Biochemist: The target is an ABC transporter permease from Flavobacteriales: MLINKENITSIIPQRAPFVMIDHLLAADETGFRTEFKIASDNLFLENTVLSESALIENIAQTCAAGFGYLNSLEEGGEPKLGFIGAVTQVQVEQAAKENDLIETSVQVLSTFDTIHLVEGTARSNGKVLLTCQMKIVLA

The starting binder is a nanobody, numbered sequentially rather than by an antibody scheme: EVQLVESGGGLVQPGRSLTLSCAASGFTVSGYQMGWYRQAPGKQRELVAAILLGVTYYADSVKGRFTISRDNAKNSIYLQMNSLRPEDTALYYCAAEPTFEPKSYWGQGTQVTVSS

The predicted pose of the binder on its target:
Amino acid sequence: MLINKENITSIIPQRAPFVMIDHLLAADETGFRTEFKIASDNLFLENTVLSESALIENIAQTCAAGFGYLNSLEEGGEPKLGFIGAVTQVQVEQAAKENDLIETSVQVLSTFDTIHLVEGTARSNGKVLLTCQMKIVLA
Amino acid sequence: EVQLVESGGGLVQPGRSLTLSCAASGFTVSGYQMGWYRQAPGKQRELVAAILLGVTYYADSVKGRFTISRDNAKNSIYLQMNSLRPEDTALYYCAAEPTFEPKSYWGQGTQVTVSS
Repeated sequence: MLINKENITSIIPQRAPFVMIDHLLAADETGFRTEFKIASDNLFLENTVLSESALIENIAQTCAAGFGYLNSLEEGGEPKLGFIGAVTQVQVEQAAKENDLIETSVQVLSTFDTIHLVEGTARSNGKVLLTCQMKIVLA
Repeated sequence: EVQLVESGGGLVQPGRSLTLSCAASGFTVSGYQMGWYRQAPGKQRELVAAILLGVTYYADSVKGRFTISRDNAKNSIYLQMNSLRPEDTALYYCAAEPTFEPKSYWGQGTQVTVSS
């Protein structure tokens, strides 16, 4: 575990009530892993089912945590303003529900200048919930 | 640079309405967590309303009376405040949580005073 729940807001910009990751488990130049327990008061729940856009947000926050962690290791590193330039290839396999533990992995597929192409996968109980690709621009 | 500028505050009588505006520059509001906070004299700053991906949050003290909204064309967020009460008197701040930067950005604040 690299960053625990109490410290996750030190490396991502999102704040309560919209934090969608609990722990940063791993991060290096090739990828990131997080976990998140869906609490009953999560604002993205509708009738105990988590919205698909919330899973995309979970993947985005995983990218923010991973890149933010790596940036924090750089000598003299300044915070960087990052953007999601595109979300593509969204494939939904099944819904997430209240009380599920979401395990998210991001693989960095390529980097060109300030643009990073990544693939994110959200899982629960070993089953894929959603996959997508993202173009991340770090300024 | 990221900047947030609030406007629309003033002195109003109880039961009346105000609309606060927050104009953003240096980023686009559509992709980021945005919120309204307030701070009354001698009290801690509290979250009043927030929006992310079209999902809104309201503090219990303002539910049903306040509405946060976003206008992407004007790169702005708003706080519609209806049925104002004296306890809503505070300095109201706009805040932004840009993705991939662990730093919140704040406006200068706009004063709302509710008094008869």

Where do they meet?

Structural biologist: All the structures and outcomes here are computed, with no experimental check. The binder's CDR2 covers a hydrophobic patch formed by target loop residues P17, F18, L43 and F44, beside the helical E57. In CDR1, Q33 hydrogen-bonds to the backbone of target R15. CDR3 lies along target S10, I11 and P13, and sets its F100 among mostly nonpolar target residues, including C63, A64, I136 and L138.

Biochemist: What is your verdict on the binder substitutions E97L/E101M: a help, a hindrance, or neither?

Structural biologist: Neither, by prediction, so the start remains the incumbent, our best design so far. L97 rests against target P13 and R15 as the glutamate does, while position 101 trades target P79 for N71 and K80. Binder Y105 picks up target L81, and binder Y32 loses target F83. The extra hydrophobicity seems only to redistribute contacts.

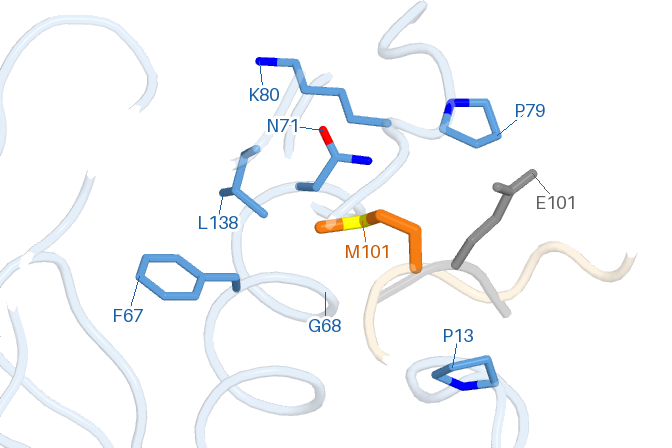
E101M near target N71, P79 and K80, with the old side chain gray, the new one orange and target residues blue. Each close-up shows one of several predicted models, with close polar atoms joined by dashes; the text counts only contacts that most of the models share.

Biochemist: Up, down, or flat: how does P98S affect binding?

Structural biologist: Down, in the prediction. The CDR3 proline sits against target L81, and the serine variant has no reliable placement. Serine offers less nonpolar surface and a looser backbone, and either might matter.

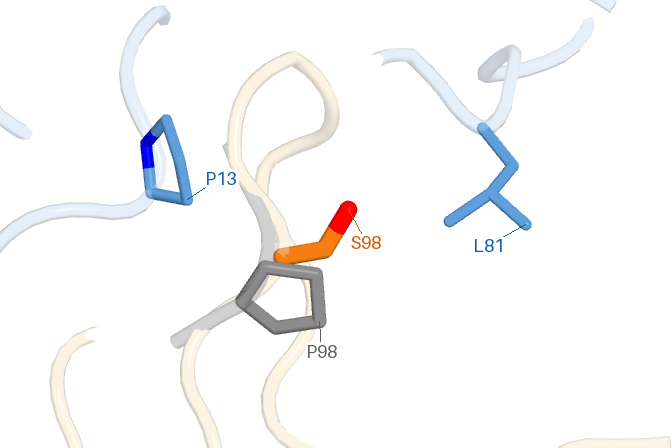
P98S with target P13 and L81.

Biochemist: Compared with the incumbent, does L52Y improve binding?

Structural biologist: No, predicted binding declines. L52 in CDR2 fits against target F18, F44 and E57. With tyrosine the binding geometry is uncertain, so I can only infer that the larger ring is hard to accommodate.

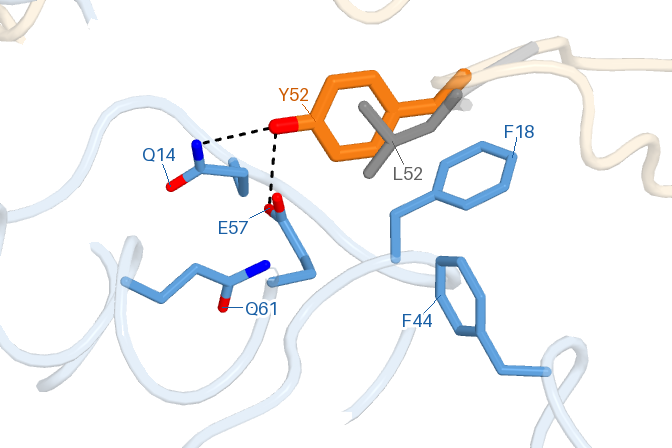
L52Y among target F18, F44 and E57.

Biochemist: What does T99Y do to the strength of the complex?

Structural biologist: Nothing notable, as modelled, so it is not kept. T99 in CDR3 only grazes the target, whereas tyrosine hydrogen-bonds to target E57 and contacts A60 and I84. But the binder shifts: its Q33 swaps the hydrogen bond with the target R15 backbone for one with Q14, its L47 replaces Q33 against target F18, and its L53 leaves target F44. Gains and losses may cancel.

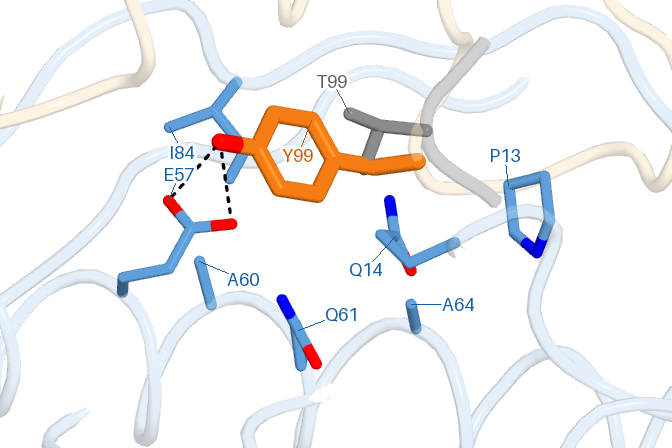
T99Y with target E57, A60 and I84.

Biochemist: What would you expect from L53K/K103R?

Structural biologist: Expect weaker binding, likely. Binder L53 leans on target F44 and E57, while K103 in CDR3 has no lasting contact. The variant cannot be placed with confidence. I suspect the loss of leucine beside the hydrophobic patch, but the two substitutions are not separated.

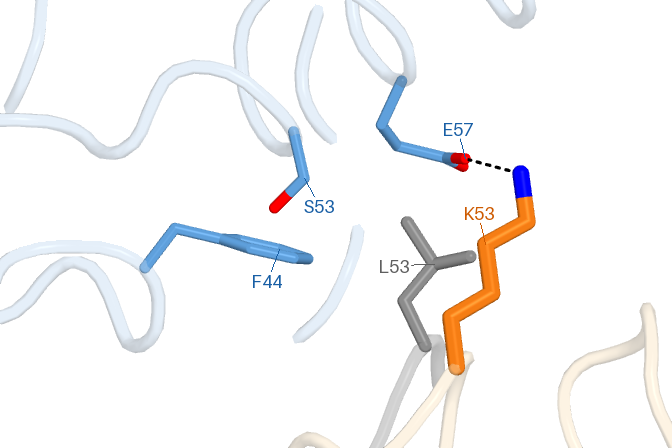
L53K beside target F44, S53 and E57.

Biochemist: Does V55I/Y57W bind less well than the incumbent?

Structural biologist: Yes, less well, by prediction. In CDR2, V55 touches target F18, L43 and F44, and Y57 lies against target P17 and L43. Both replacements are larger and may crowd the patch, though there is no trustworthy pose to show whether either does.

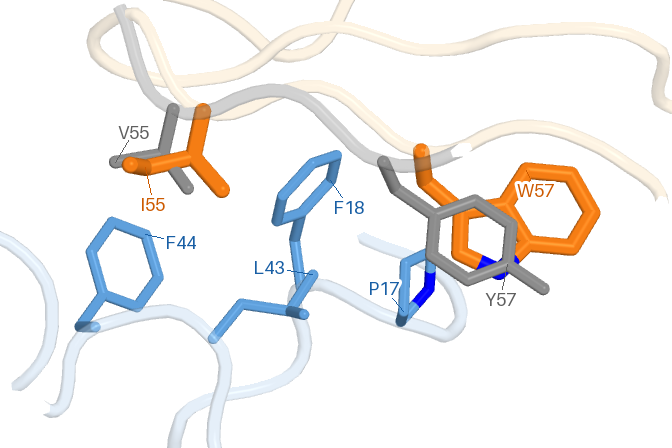
V55I/Y57W with target P17, F18, L43 and F44.

Biochemist: Is T56V a help, a hindrance, or neither?

Structural biologist: Neither, really, as computed, and the incumbent stays. This CDR2 threonine just brushes target L43, and valine just brushes F18 and L43. So marginal a position probably gains little from swapping a hydroxyl for a methyl.

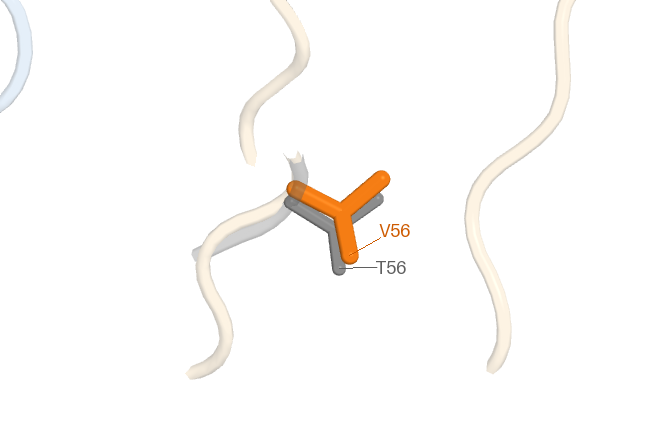
T56V, with no target residue close enough to be drawn.

Biochemist: Up, down, or flat for L52D?

Structural biologist: Predicted binding goes down, and no dependable pose emerges. Aspartate would put a negative charge where leucine meets target F18, F44 and E57. It would plausibly cover the rings poorly and repel the glutamate.

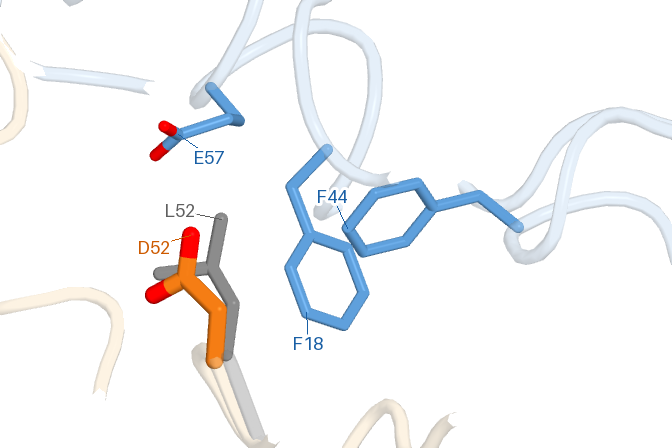
L52D laid onto the earlier design's pose, with target F18, F44 and E57.

Biochemist: Does L52Y/P102G improve on the incumbent?

Structural biologist: No, modelled binding declines, and the new contacts are uncertain. Besides changing the leucine against target F18, F44 and E57, this removes a CDR3 proline that rests on target S10 and I11. Since L52Y is unfavorable alone, the pair says little about glycine.

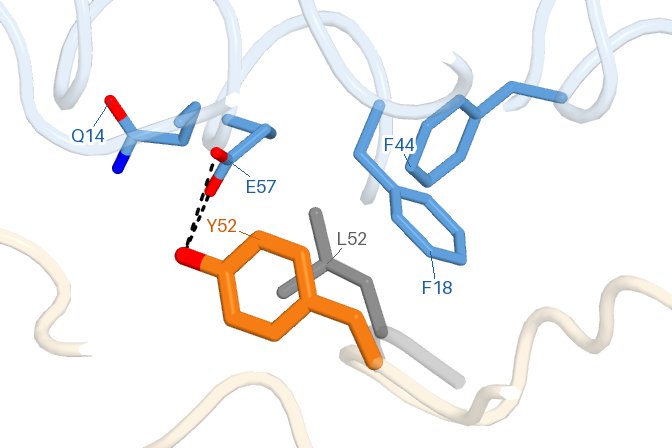
L52Y in the paired variant, with target Q14, F18, F44 and E57.

Biochemist: What does Y57K do to the strength of the complex?

Structural biologist: Weakens it, in the prediction, leaving no settled arrangement. The binder's tyrosine offers a flat face to target P17 and L43. Aromatic rings often pair well with proline, and a flexible, charged lysine is probably a poor substitute.

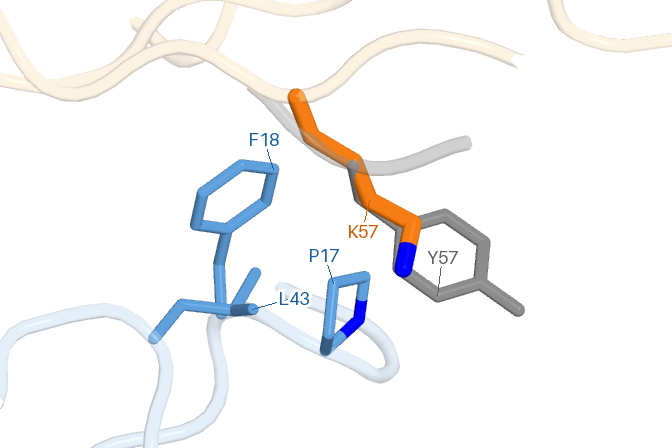
Y57K beside target P17, F18 and L43.

Biochemist: What would you expect from P102G alone?

Structural biologist: Expect weaker binding, probably. Glycine has no side chain to replace proline's contact with target S10 and I11, and it may loosen CDR3. That is inference, since the variant's placement is unreliable.

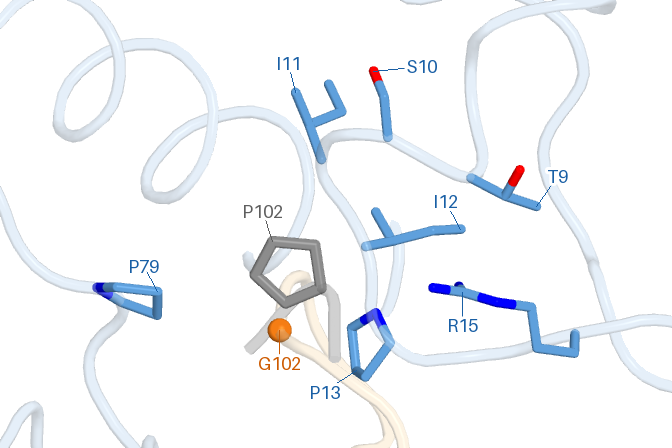
P102G laid onto the earlier design's pose, near target S10, I11, I12 and P13.

Biochemist: Does E97Y bind less well than the incumbent?

Structural biologist: No, it is predicted to bind better, and it becomes the incumbent. Tyrosine meets the same target residues as glutamate, P13 and R15, so the contacts alone do not explain the gain. Its ring may lie well against proline and arginine. Leucine here, alongside E101M, brings no gain, which hints that removing the charge is not enough.

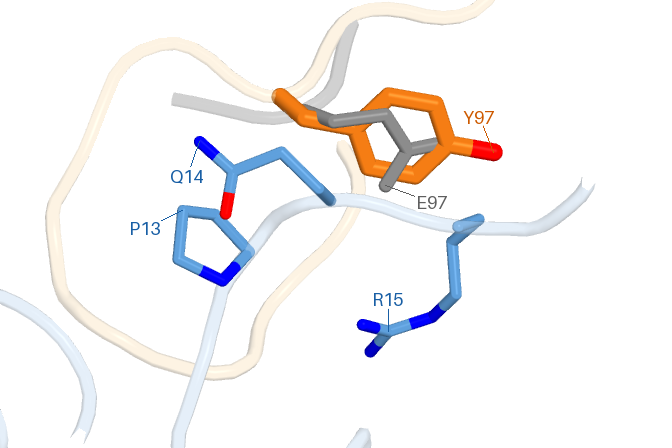
E97Y with target P13, Q14 and R15.

Biochemist: With Y97 carried forward, what is your verdict on L52F?

Structural biologist: A predicted hindrance, with no convincing pose. Phenylalanine is nonpolar like leucine, so tyrosine's hydroxyl is unlikely to be the whole problem here. The space by target F18, F44 and E57 seems to suit leucine's size and shape better than either ring or aspartate.

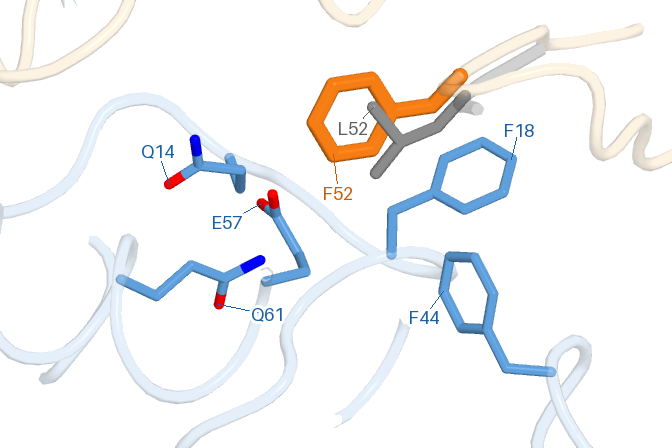
L52F among target F18, F44 and E57.

Biochemist: Up, down, or flat: where does Y57V take binding?

Structural biologist: Far down, as computed, and its position on the target is unresolved. Valine is hydrophobic but probably too short to cover target P17 and L43 as tyrosine does. Taken with lysine, and less cleanly with the paired tryptophan, this suggests a need for a ring of about tyrosine's size.

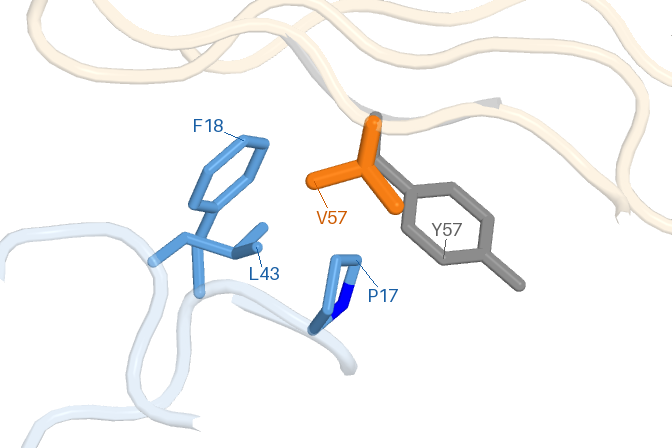
Y57V laid onto the earlier design's pose, with target P17, F18 and L43.

Biochemist: Compared with the incumbent, does Y32W improve binding?

Structural biologist: Yes, predicted binding improves greatly, and W32 joins Y97 in the incumbent. In the E97Y design, this CDR1 tyrosine only skims target G82, F83 and I84, whereas tryptophan settles against target L81. Elsewhere, binder F27 also reaches L81, the binder's T99 backbone hydrogen-bonds to target Q14, and binder P102 adds target I12. The broader ring may help seat both CDR1 and CDR3.

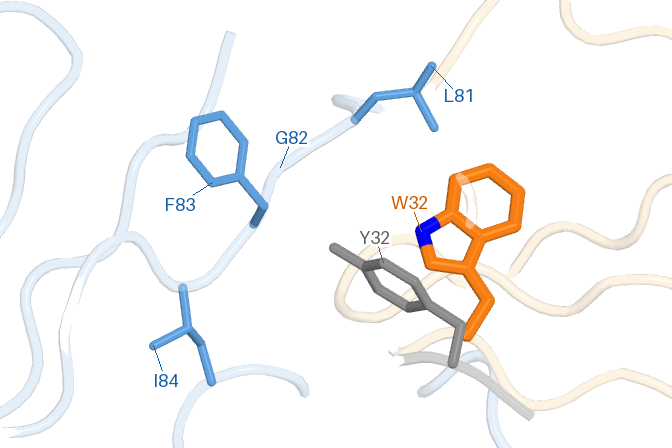
Y32W beside target L81, G82, F83 and I84.

Biochemist: What does T99R/P102I do to the strength of the complex?

Structural biologist: Strengthens it greatly, by prediction, and both substitutions are kept. R99 retains the backbone hydrogen bond to target Q14 and adds a salt bridge with target E57. Position 102 moves from target S10, I11 and I12 to I11, I12 and P13, with isoleucine supplying nonpolar surface that glycine lacks. Binder F27 loses target L81, and binder L52 and L53 lose target F44. The charge pair and new packing may outweigh those losses, but neither substitution can be credited alone.

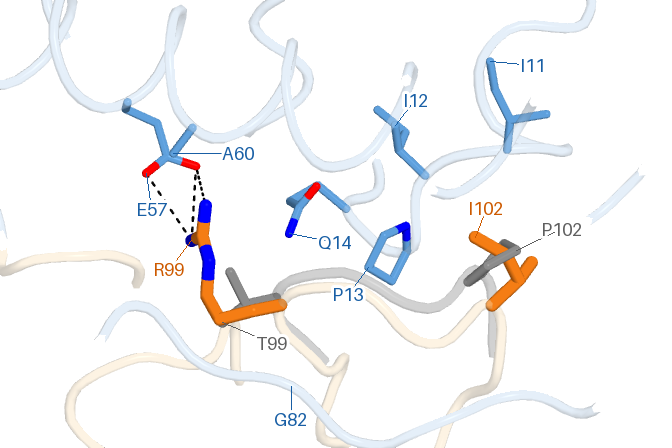
T99R/P102I with target I11, I12, P13, Q14 and E57.

Biochemist: Which design is best overall?

Structural biologist: Y32W/E97Y/T99R/P102I, which has a confidently modelled interface and is predicted to bind far better than the start. Its sequence is: EVQLVESGGGLVQPGRSLTLSCAASGFTVSGWQMGWYRQAPGKQRELVAAILLGVTYYADSVKGRFTISRDNAKNSIYLQMNSLRPEDTALYYCAAYPRFEIKSYWGQGTQVTVSS

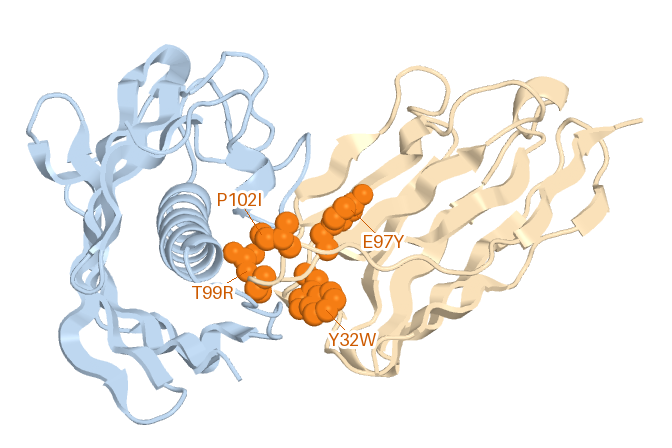
The whole final complex, with the target pale blue, the binder pale orange and side chains that differ from the start as orange spheres.

Biochemist: So what does this target want from a binder?

Structural biologist: The predictions favor a closely fitted CDR2 over the target's F18 patch and neighboring E57, with L52 and Y57 the best supported binder residues, and L53 and V55 alongside. Binder Q33 bonds to the target R15 backbone and binder F100 sits among nonpolar residues, though no variant probes either.

In CDR3, they favor an aromatic ring at 97 against target R15, proline at 98, and the combination of arginine at 99 for target E57 with isoleucine at 102 for target I11 to P13. In CDR1 they favor tryptophan at 32, although it is not among the final model's main contacts, so its role there is uncertain.

They argue against rings or a negative charge at binder position 52, lysine or valine at 57, serine at 98 and glycine at 102. Extra hydrophobicity appears to offer little unless the side chain's shape suits the surface it meets.